# A nanobody against a bacterial polyvalent protein associated domain

The binder covers a surface of short helices, loops and a little strand, where acidic side chains lie beside aromatic and aliphatic ones. The target is a bacterial large polyvalent protein associated domain-containing protein, possibly just one domain of it.

Target sequence: MKDERGLYYHPFPQNTHVRMYVRETGEGTCFRLWNSDDPNLWEEHGWVSYDAIRQASAMYKGEGFNPNEAYDIEVARELLRKTS

Starting nanobody: DVQLQASGGGSVQAGGSLRLSCVASQNISSFLIVGWYRQVPGSQRERVALIVLAITRYAGSVEGRFTISRDNAKNSIYLQMNNLKPEDSAVYYCRATRESTYWGQGTQVTVSS

The predicted pose of the binder on its target:
């Protein structure tokens, strides 16, 4: 999917008002959360690299924190591959 | 459905400290963003502190004085407020975001000079 903000997928398929935007940078694949019902979320989340997501997952290991449920690296890489 | 209950507000003299707590009705380990906002009457609600995944962010006016933390085992989000100033007086709201954004009811902080 693509719009004026860039490439995205729906991290919560039951709520398409939420979009996860993806881009490739020098820091690798990056993610940014957007929600049409939460206008401040775009700036609050900002762009977050996959490495930062992996570090957060490791920090909370064993506490039920599973960011890969929303931050899907395989979907992001496929979107970036298809549009390159 | 997620409910957030904020507490720990009160009156304190300038230079004092307060610790705000926000308890969630569900496991907060699934939330991507947690944070604290504040609002004075007649103004927009302003961001005070956020945790985005493992990254903490602060408003410039509170950096070095306030510390946000989360305790997933207790389903709680905290804001330690040190060296309080009269300008910090506001209603403080906790926030948690997953598939939607959920807000607490607020807790009043009053800092007297």
């Amino acid at each position: 999917m693509k719009d004026e903000r860039g490439l995205y997928y729906h991290p919560f398929p039951q709520n398409t008002h939420v979009r996860m935007y993806v881009r490739e940078t020098g820091e690798g694949t990056c993610f940014r959360l957007w929600n049409s019902d939460d206008p401040n979320l775009w700036e609050e989340h900002g762009w977050v690299s996959y490495d930062a997501i992996r570090q957060a997952s490791a920090m909370y290991k064993g506490e039920g924190f599973n960011p890969n449920e929303a931050y899907d690296i395989e979907v992001a890489r496929e979107l970036l591959r298809k549009t390159s | 459905d997620v409910q957030l209950q904020a507490s720990g507000g009160g009156s304190v003299q300038a230079g004092g400290s307060l610790r705000l707590s926000c308890v969630a009705s569900q496991n907060i380990s699934s939330f991507l963003i947690v944070g604290w906002y504040r609002q004075v009457p007649g103004s927009q609600r302003e961001r005070v502190a956020l945790i985005v995944l493992a990254i903490t962010r602060y408003a410039g006016s509170v950096e070095g004085r306030f510390t946000i933390s989360r305790d997933n085992a207790k389903n709680s989000i905290y804001l330690q407020m040190n060296n309080l100033k009269p300008e910090d007086s506001a209603v403080y709201y906790c926030r948690a975001t997953r598939e939607s954004t959920y807000w607490g009811q607020g807790t009043q902080v009053t800092v007297s000079s």

Numbering runs sequentially along each chain, with no antibody scheme. All structures and binding effects here are computed predictions, not laboratory measurements. Every swap is in the binder, and each mutant is compared with the baseline, the best design so far.

## CDR1 and CDR2 against the target

Q: What does R57->A do in CDR2?

A: Predicted affinity falls sharply. R57 hydrogen-bonds to the backbone of target E44 and H45, which alanine's methyl group cannot do. The mutant has no reliable modelled position on the target, so its contacts are unknown.

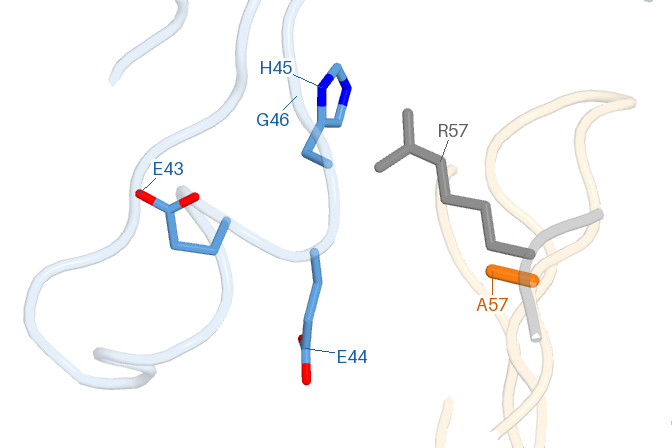
R57->A near target E44 and H45, with the old side chain gray, the new one orange and target residues blue. Here and below, any dashes link polar atoms that lie close in one sampled model; the text counts only contacts that most of the models share.

Q: How does S29->V/R57->L, in CDR1 and CDR2, fare?

A: It is a poorer predicted binder. V29 trades serine's hydrogen bond to the target E63 backbone for contact with G64 and F65. L57 rests against target E44 without arginine's hydrogen bonds, and binder I33 loses target H45. Either swap could be responsible.

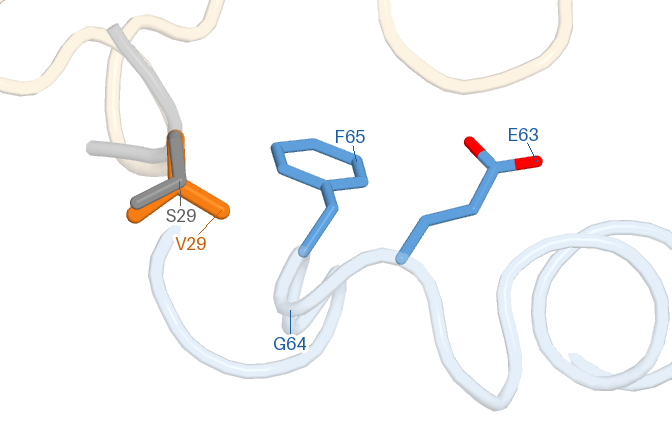
S29->V near target E63, G64 and F65, with the old binder laid onto the new pose.

Q: What about L32->I/L53->E, in the same loops?

A: This mutant is expected to be a much weaker binder, and cannot be placed with confidence. In the baseline, L32 touches target Y71, while L53 nestles among target I53, F65 and Y71. Burying a charge in that greasy patch is probably costly, though the swaps are not separated.

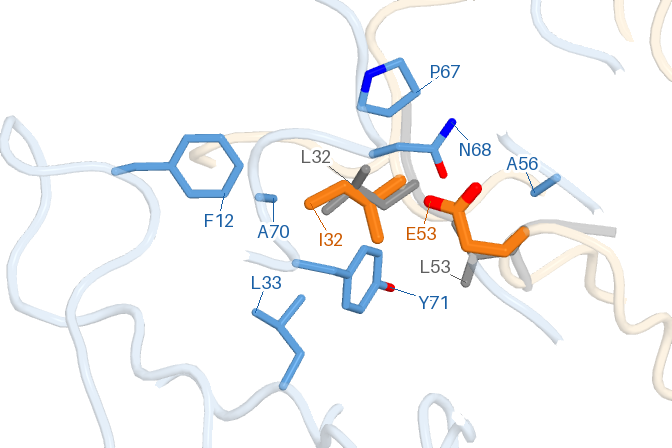
L32->I/L53->E near target F12, A56, A70 and Y71.

Q: What follows from V52->S/L53->Q in CDR2?

A: Predicted affinity drops steeply, and no dependable complex emerges. V52 normally lies against target H45, and L53 in the hydrophobic patch. Both replacements are polar, suggesting that this stretch prefers nonpolar side chains.

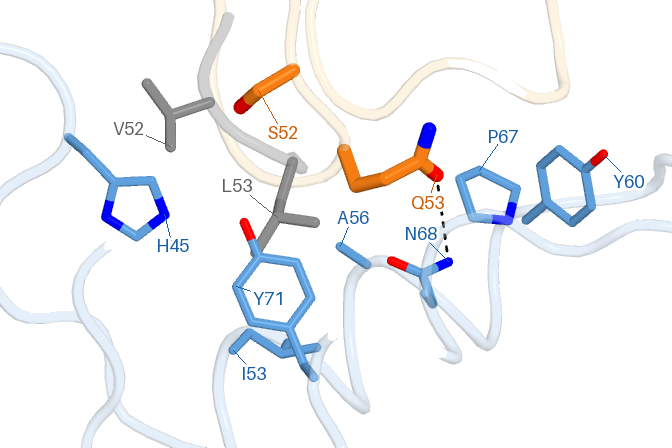
V52->S/L53->Q near target H45, I53 and Y71.

## The aromatic patch and the acidic edge

Q: How does S29->F/T97->I, in CDR1 and CDR3, compare?

A: It is a better predicted binder and becomes the baseline. F29 gives up serine's hydrogen bond but spreads its ring across target Y60, E63 and F65. I97 meets target L41, which threonine only grazes. Both add nonpolar contact, so the gain cannot be assigned to one.

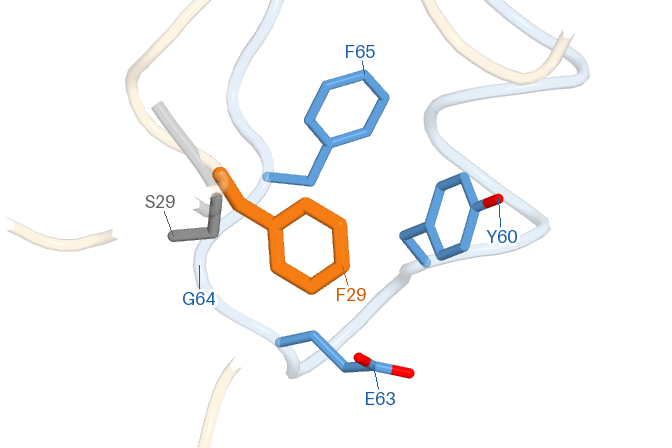
S29->F near target Y60, E63 and F65.

Q: What happens with I33->V/R95->Q, in CDR1 and CDR3?

A: The mutant is a far poorer predicted binder, with no trustworthy pose. Baseline I33 leans on target H45, and R95 forms salt bridges with target D38 and E44. Neutral glutamine cannot pair those charges, a plausible cause, although shortening I33 may also matter.

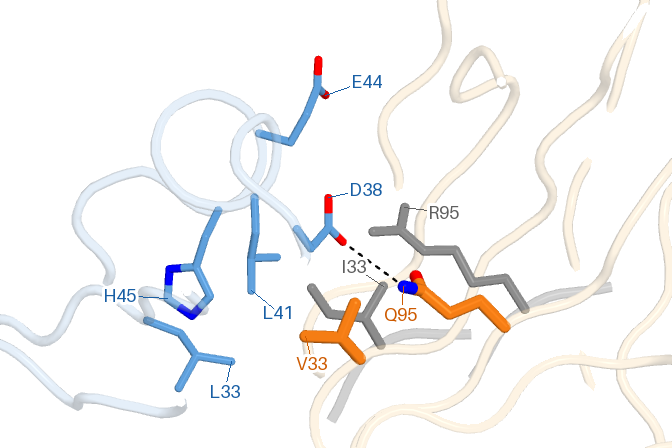
I33->V/R95->Q near target D38, E44 and H45.

Q: And L32->I/E99->Y, also in CDR1 and CDR3?

A: Predicted affinity falls. Position 32 moves from target F12 and A70 to F65. Y99 keeps target F12 and adds F65, while its backbone hydrogen bond switches from target N15 to N35. Binder F29 loses F65, and binder T101 its hydrogen bond to target D38. The new contacts seem to come at the price of a shifted fit.

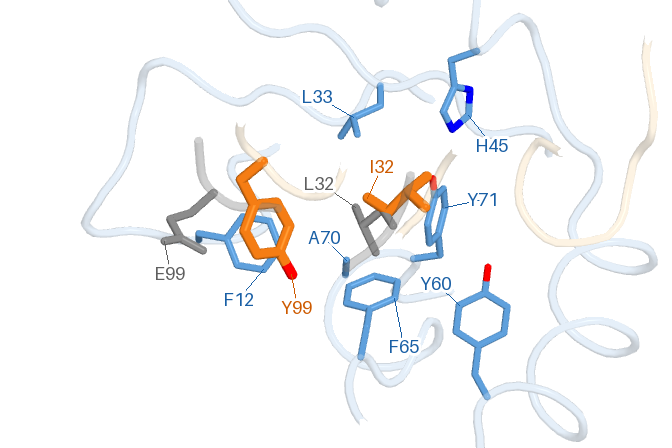
L32->I/E99->Y near target F12, F65 and A70.

Q: What is the effect of L53->V in CDR2?

A: This mutant is expected to be a stronger binder, and the swap is carried forward. Valine retains target I53, F65 and Y71, while binder I55 takes over the contact with target V48. A shorter, still hydrophobic side chain may let the loop settle more comfortably.

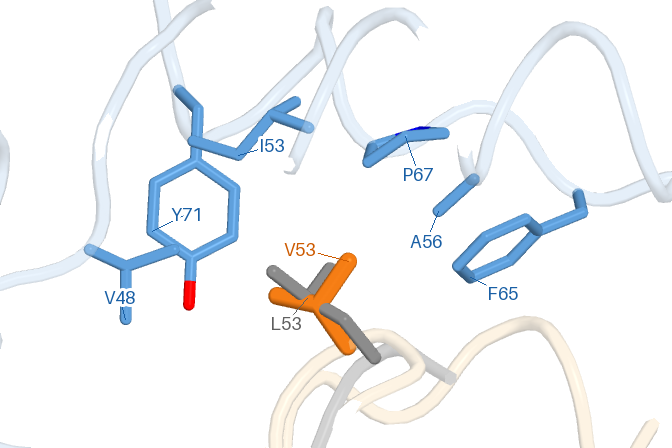
L53->V near target V48, I53, F65 and Y71.

Q: What does R98->L do in CDR3?

A: It gives a poorer predicted binder. Both side chains touch target F12, though leucine cannot offer the ring a positive charge. Binder framework residue N72 also loses its hydrogen bond to the target E63 backbone. The contacts leave the cause unclear.

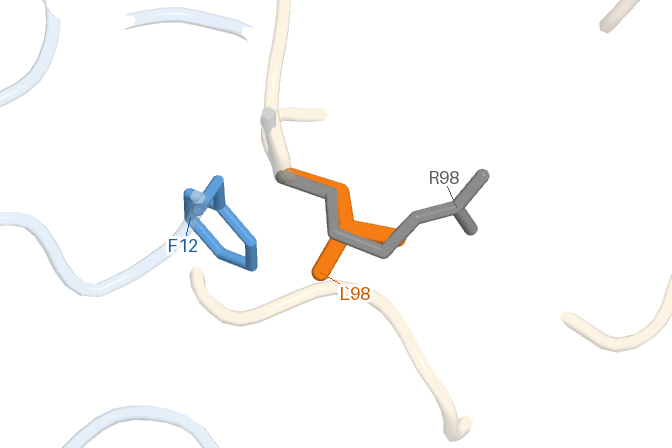
R98->L beside target F12.

Q: How does F29->A/V53->A, in CDR1 and CDR2, turn out?

A: A weaker binder is expected. A29 keeps target F65 but loses Y60 and E63, while A53 keeps target I53 but loses F65 and Y71. Small gains elsewhere apparently cannot make up for leaving these aromatic rings less covered.

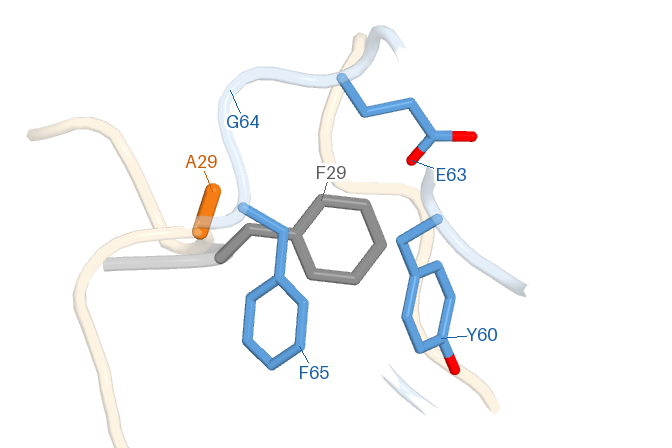
F29->A near target Y60, E63 and F65.

## CDR2 and CDR3 around the E44 helix

Q: What comes of R57->E/E99->S, in CDR2 and CDR3?

A: Predicted affinity is about the same, so the baseline stays. S99 preserves the contact with target F12 and the backbone hydrogen bond to target N15, which needs no particular side chain. E57 only brushes target E44, H45 and G46, while binder R47 gains contact with E44. Arginine's hydrogen bonds thus appear dispensable here, and their loss alone may not explain the alanine result.

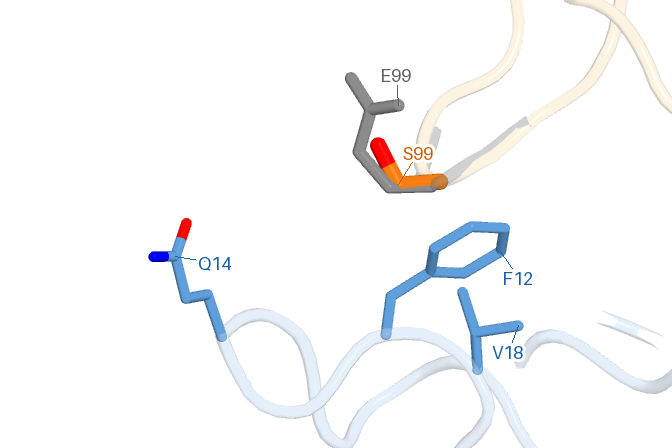
E99->S near target F12, Q14 and V18.

Q: What about L50->K/V52->L in CDR2?

A: Predicted affinity hardly moves, and neither swap is kept. K50 turns simple contact with target E44 into a salt bridge and a backbone hydrogen bond. L52 reaches target V48 as well as H45. However, binder I55 loses V48 and R57 loses its hydrogen bonds, so gains and losses may cancel.

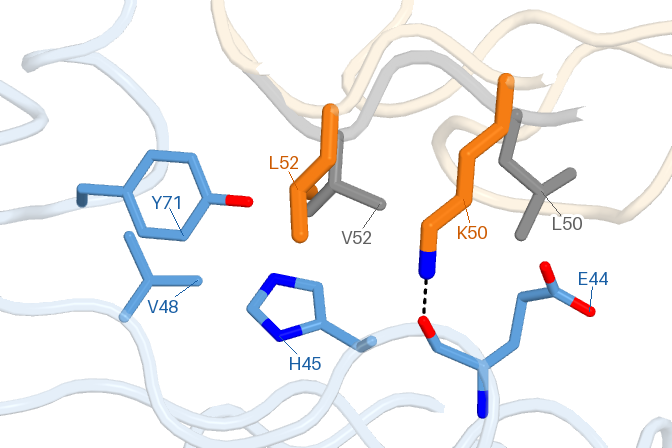
L50->K/V52->L near target E44, H45 and V48.

Q: How does R57->G/E99->W, in CDR2 and CDR3, fare?

A: It is expected to be a far weaker binder, and its placement is uncertain. Glycine removes the side chain facing target E44 and H45, echoing the alanine mutant. Tryptophan may also crowd the site by target F12 and N15.

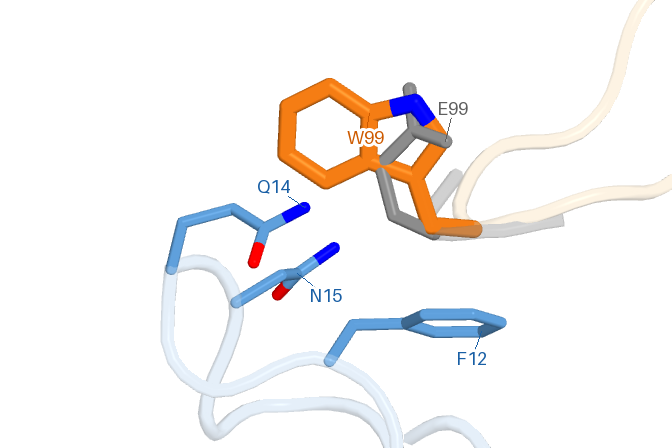
E99->W near target F12, Q14 and N15.

Q: What follows from R95->K/I97->V in CDR3?

A: Predicted affinity rises, making this the baseline. K95 preserves the salt bridges to target D38 and E44. V97 sits against target L41, which I97 only skims in the preceding baseline, and binder T101 adds close contact with D38. The smaller pair may fit better while retaining the charge.

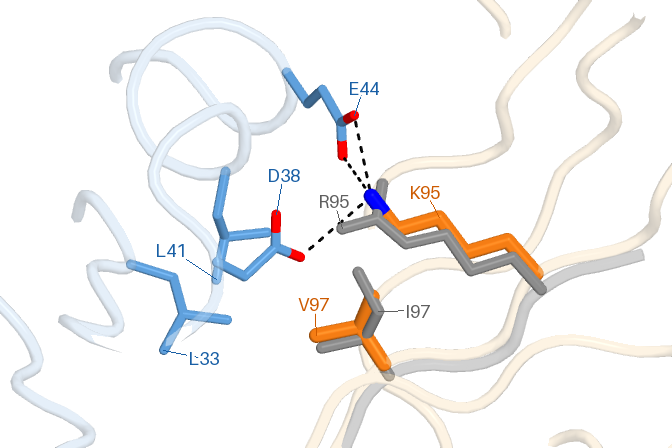
R95->K/I97->V near target D38, L41 and E44.

Q: What does V52->N/K95->R do in CDR2 and CDR3?

A: It yields a poorer predicted binder. R95 makes the same salt bridges as lysine, and N52 adds a hydrogen bond to the target H45 backbone. Yet binder R57 loses its own bond to H45, and binder V53 loses target F65. Asparagine may disturb CDR2, or lysine may simply fit better.

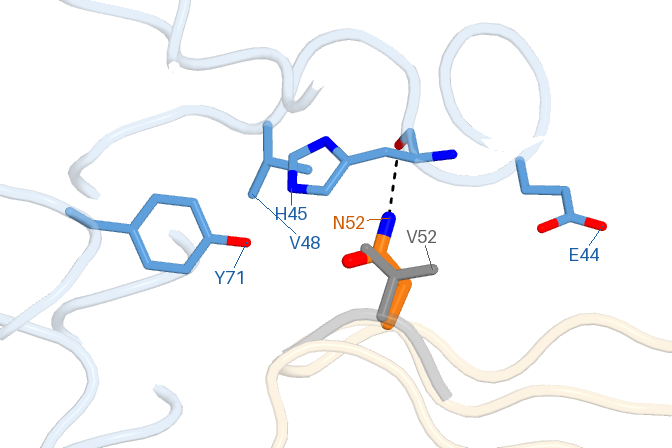
V52->N near target E44, H45 and V48.

Q: What is the effect of V97->S in CDR3?

A: Predicted affinity is essentially unchanged, and valine stays. Serine still touches target L41, suggesting that this position does not need a hydrophobic side chain.

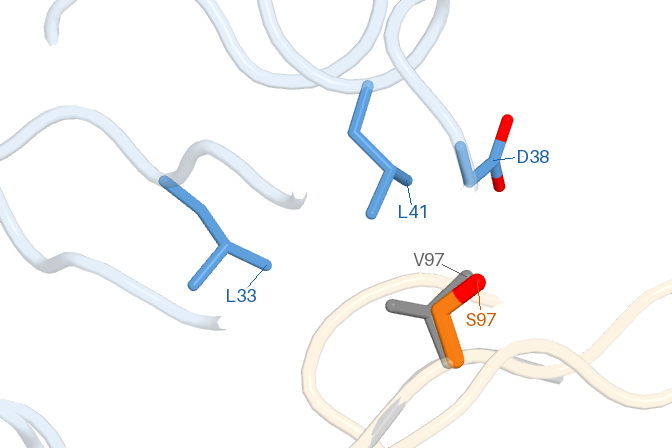
V97->S near target L33, D38 and L41.

## What the target wants

The best design carries S29->F/L53->V/R95->K/T97->V. It is a far better predicted binder than the start, with a confidently modelled interface.

Final sequence: DVQLQASGGGSVQAGGSLRLSCVASQNIFSFLIVGWYRQVPGSQRERVALIVVAITRYAGSVEGRFTISRDNAKNSIYLQMNNLKPEDSAVYYCKAVRESTYWGQGTQVTVSS

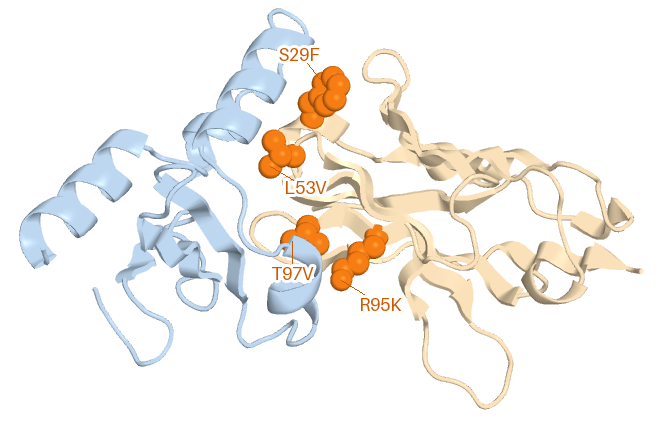
The final complex, with the target pale blue, the binder pale orange and side chains that differ from the start as orange spheres.

The predictions favor nonpolar cover for the target's aromatic patch: phenylalanine at binder 29 against Y60 and F65, and valine at 53 against I53, F65 and Y71. Only the valine's benefit is isolated by a single swap. They also favor a positive charge at binder 95, with lysine in the best design, between target D38 and E44. Binder 52 appears to suit an aliphatic residue beside target H45, and 98 does better with arginine than leucine beside target F12. Binder 97 and 99 tolerate serine, and 57 accepts glutamate as well as arginine, at least alongside S99.

The predictions argue against alanine at binder 57. On the evidence of paired swaps, they also discourage glycine or leucine there, polar residues at 52 or 53, alanines at 29 and 53, a neutral 95, and large aromatics at 99.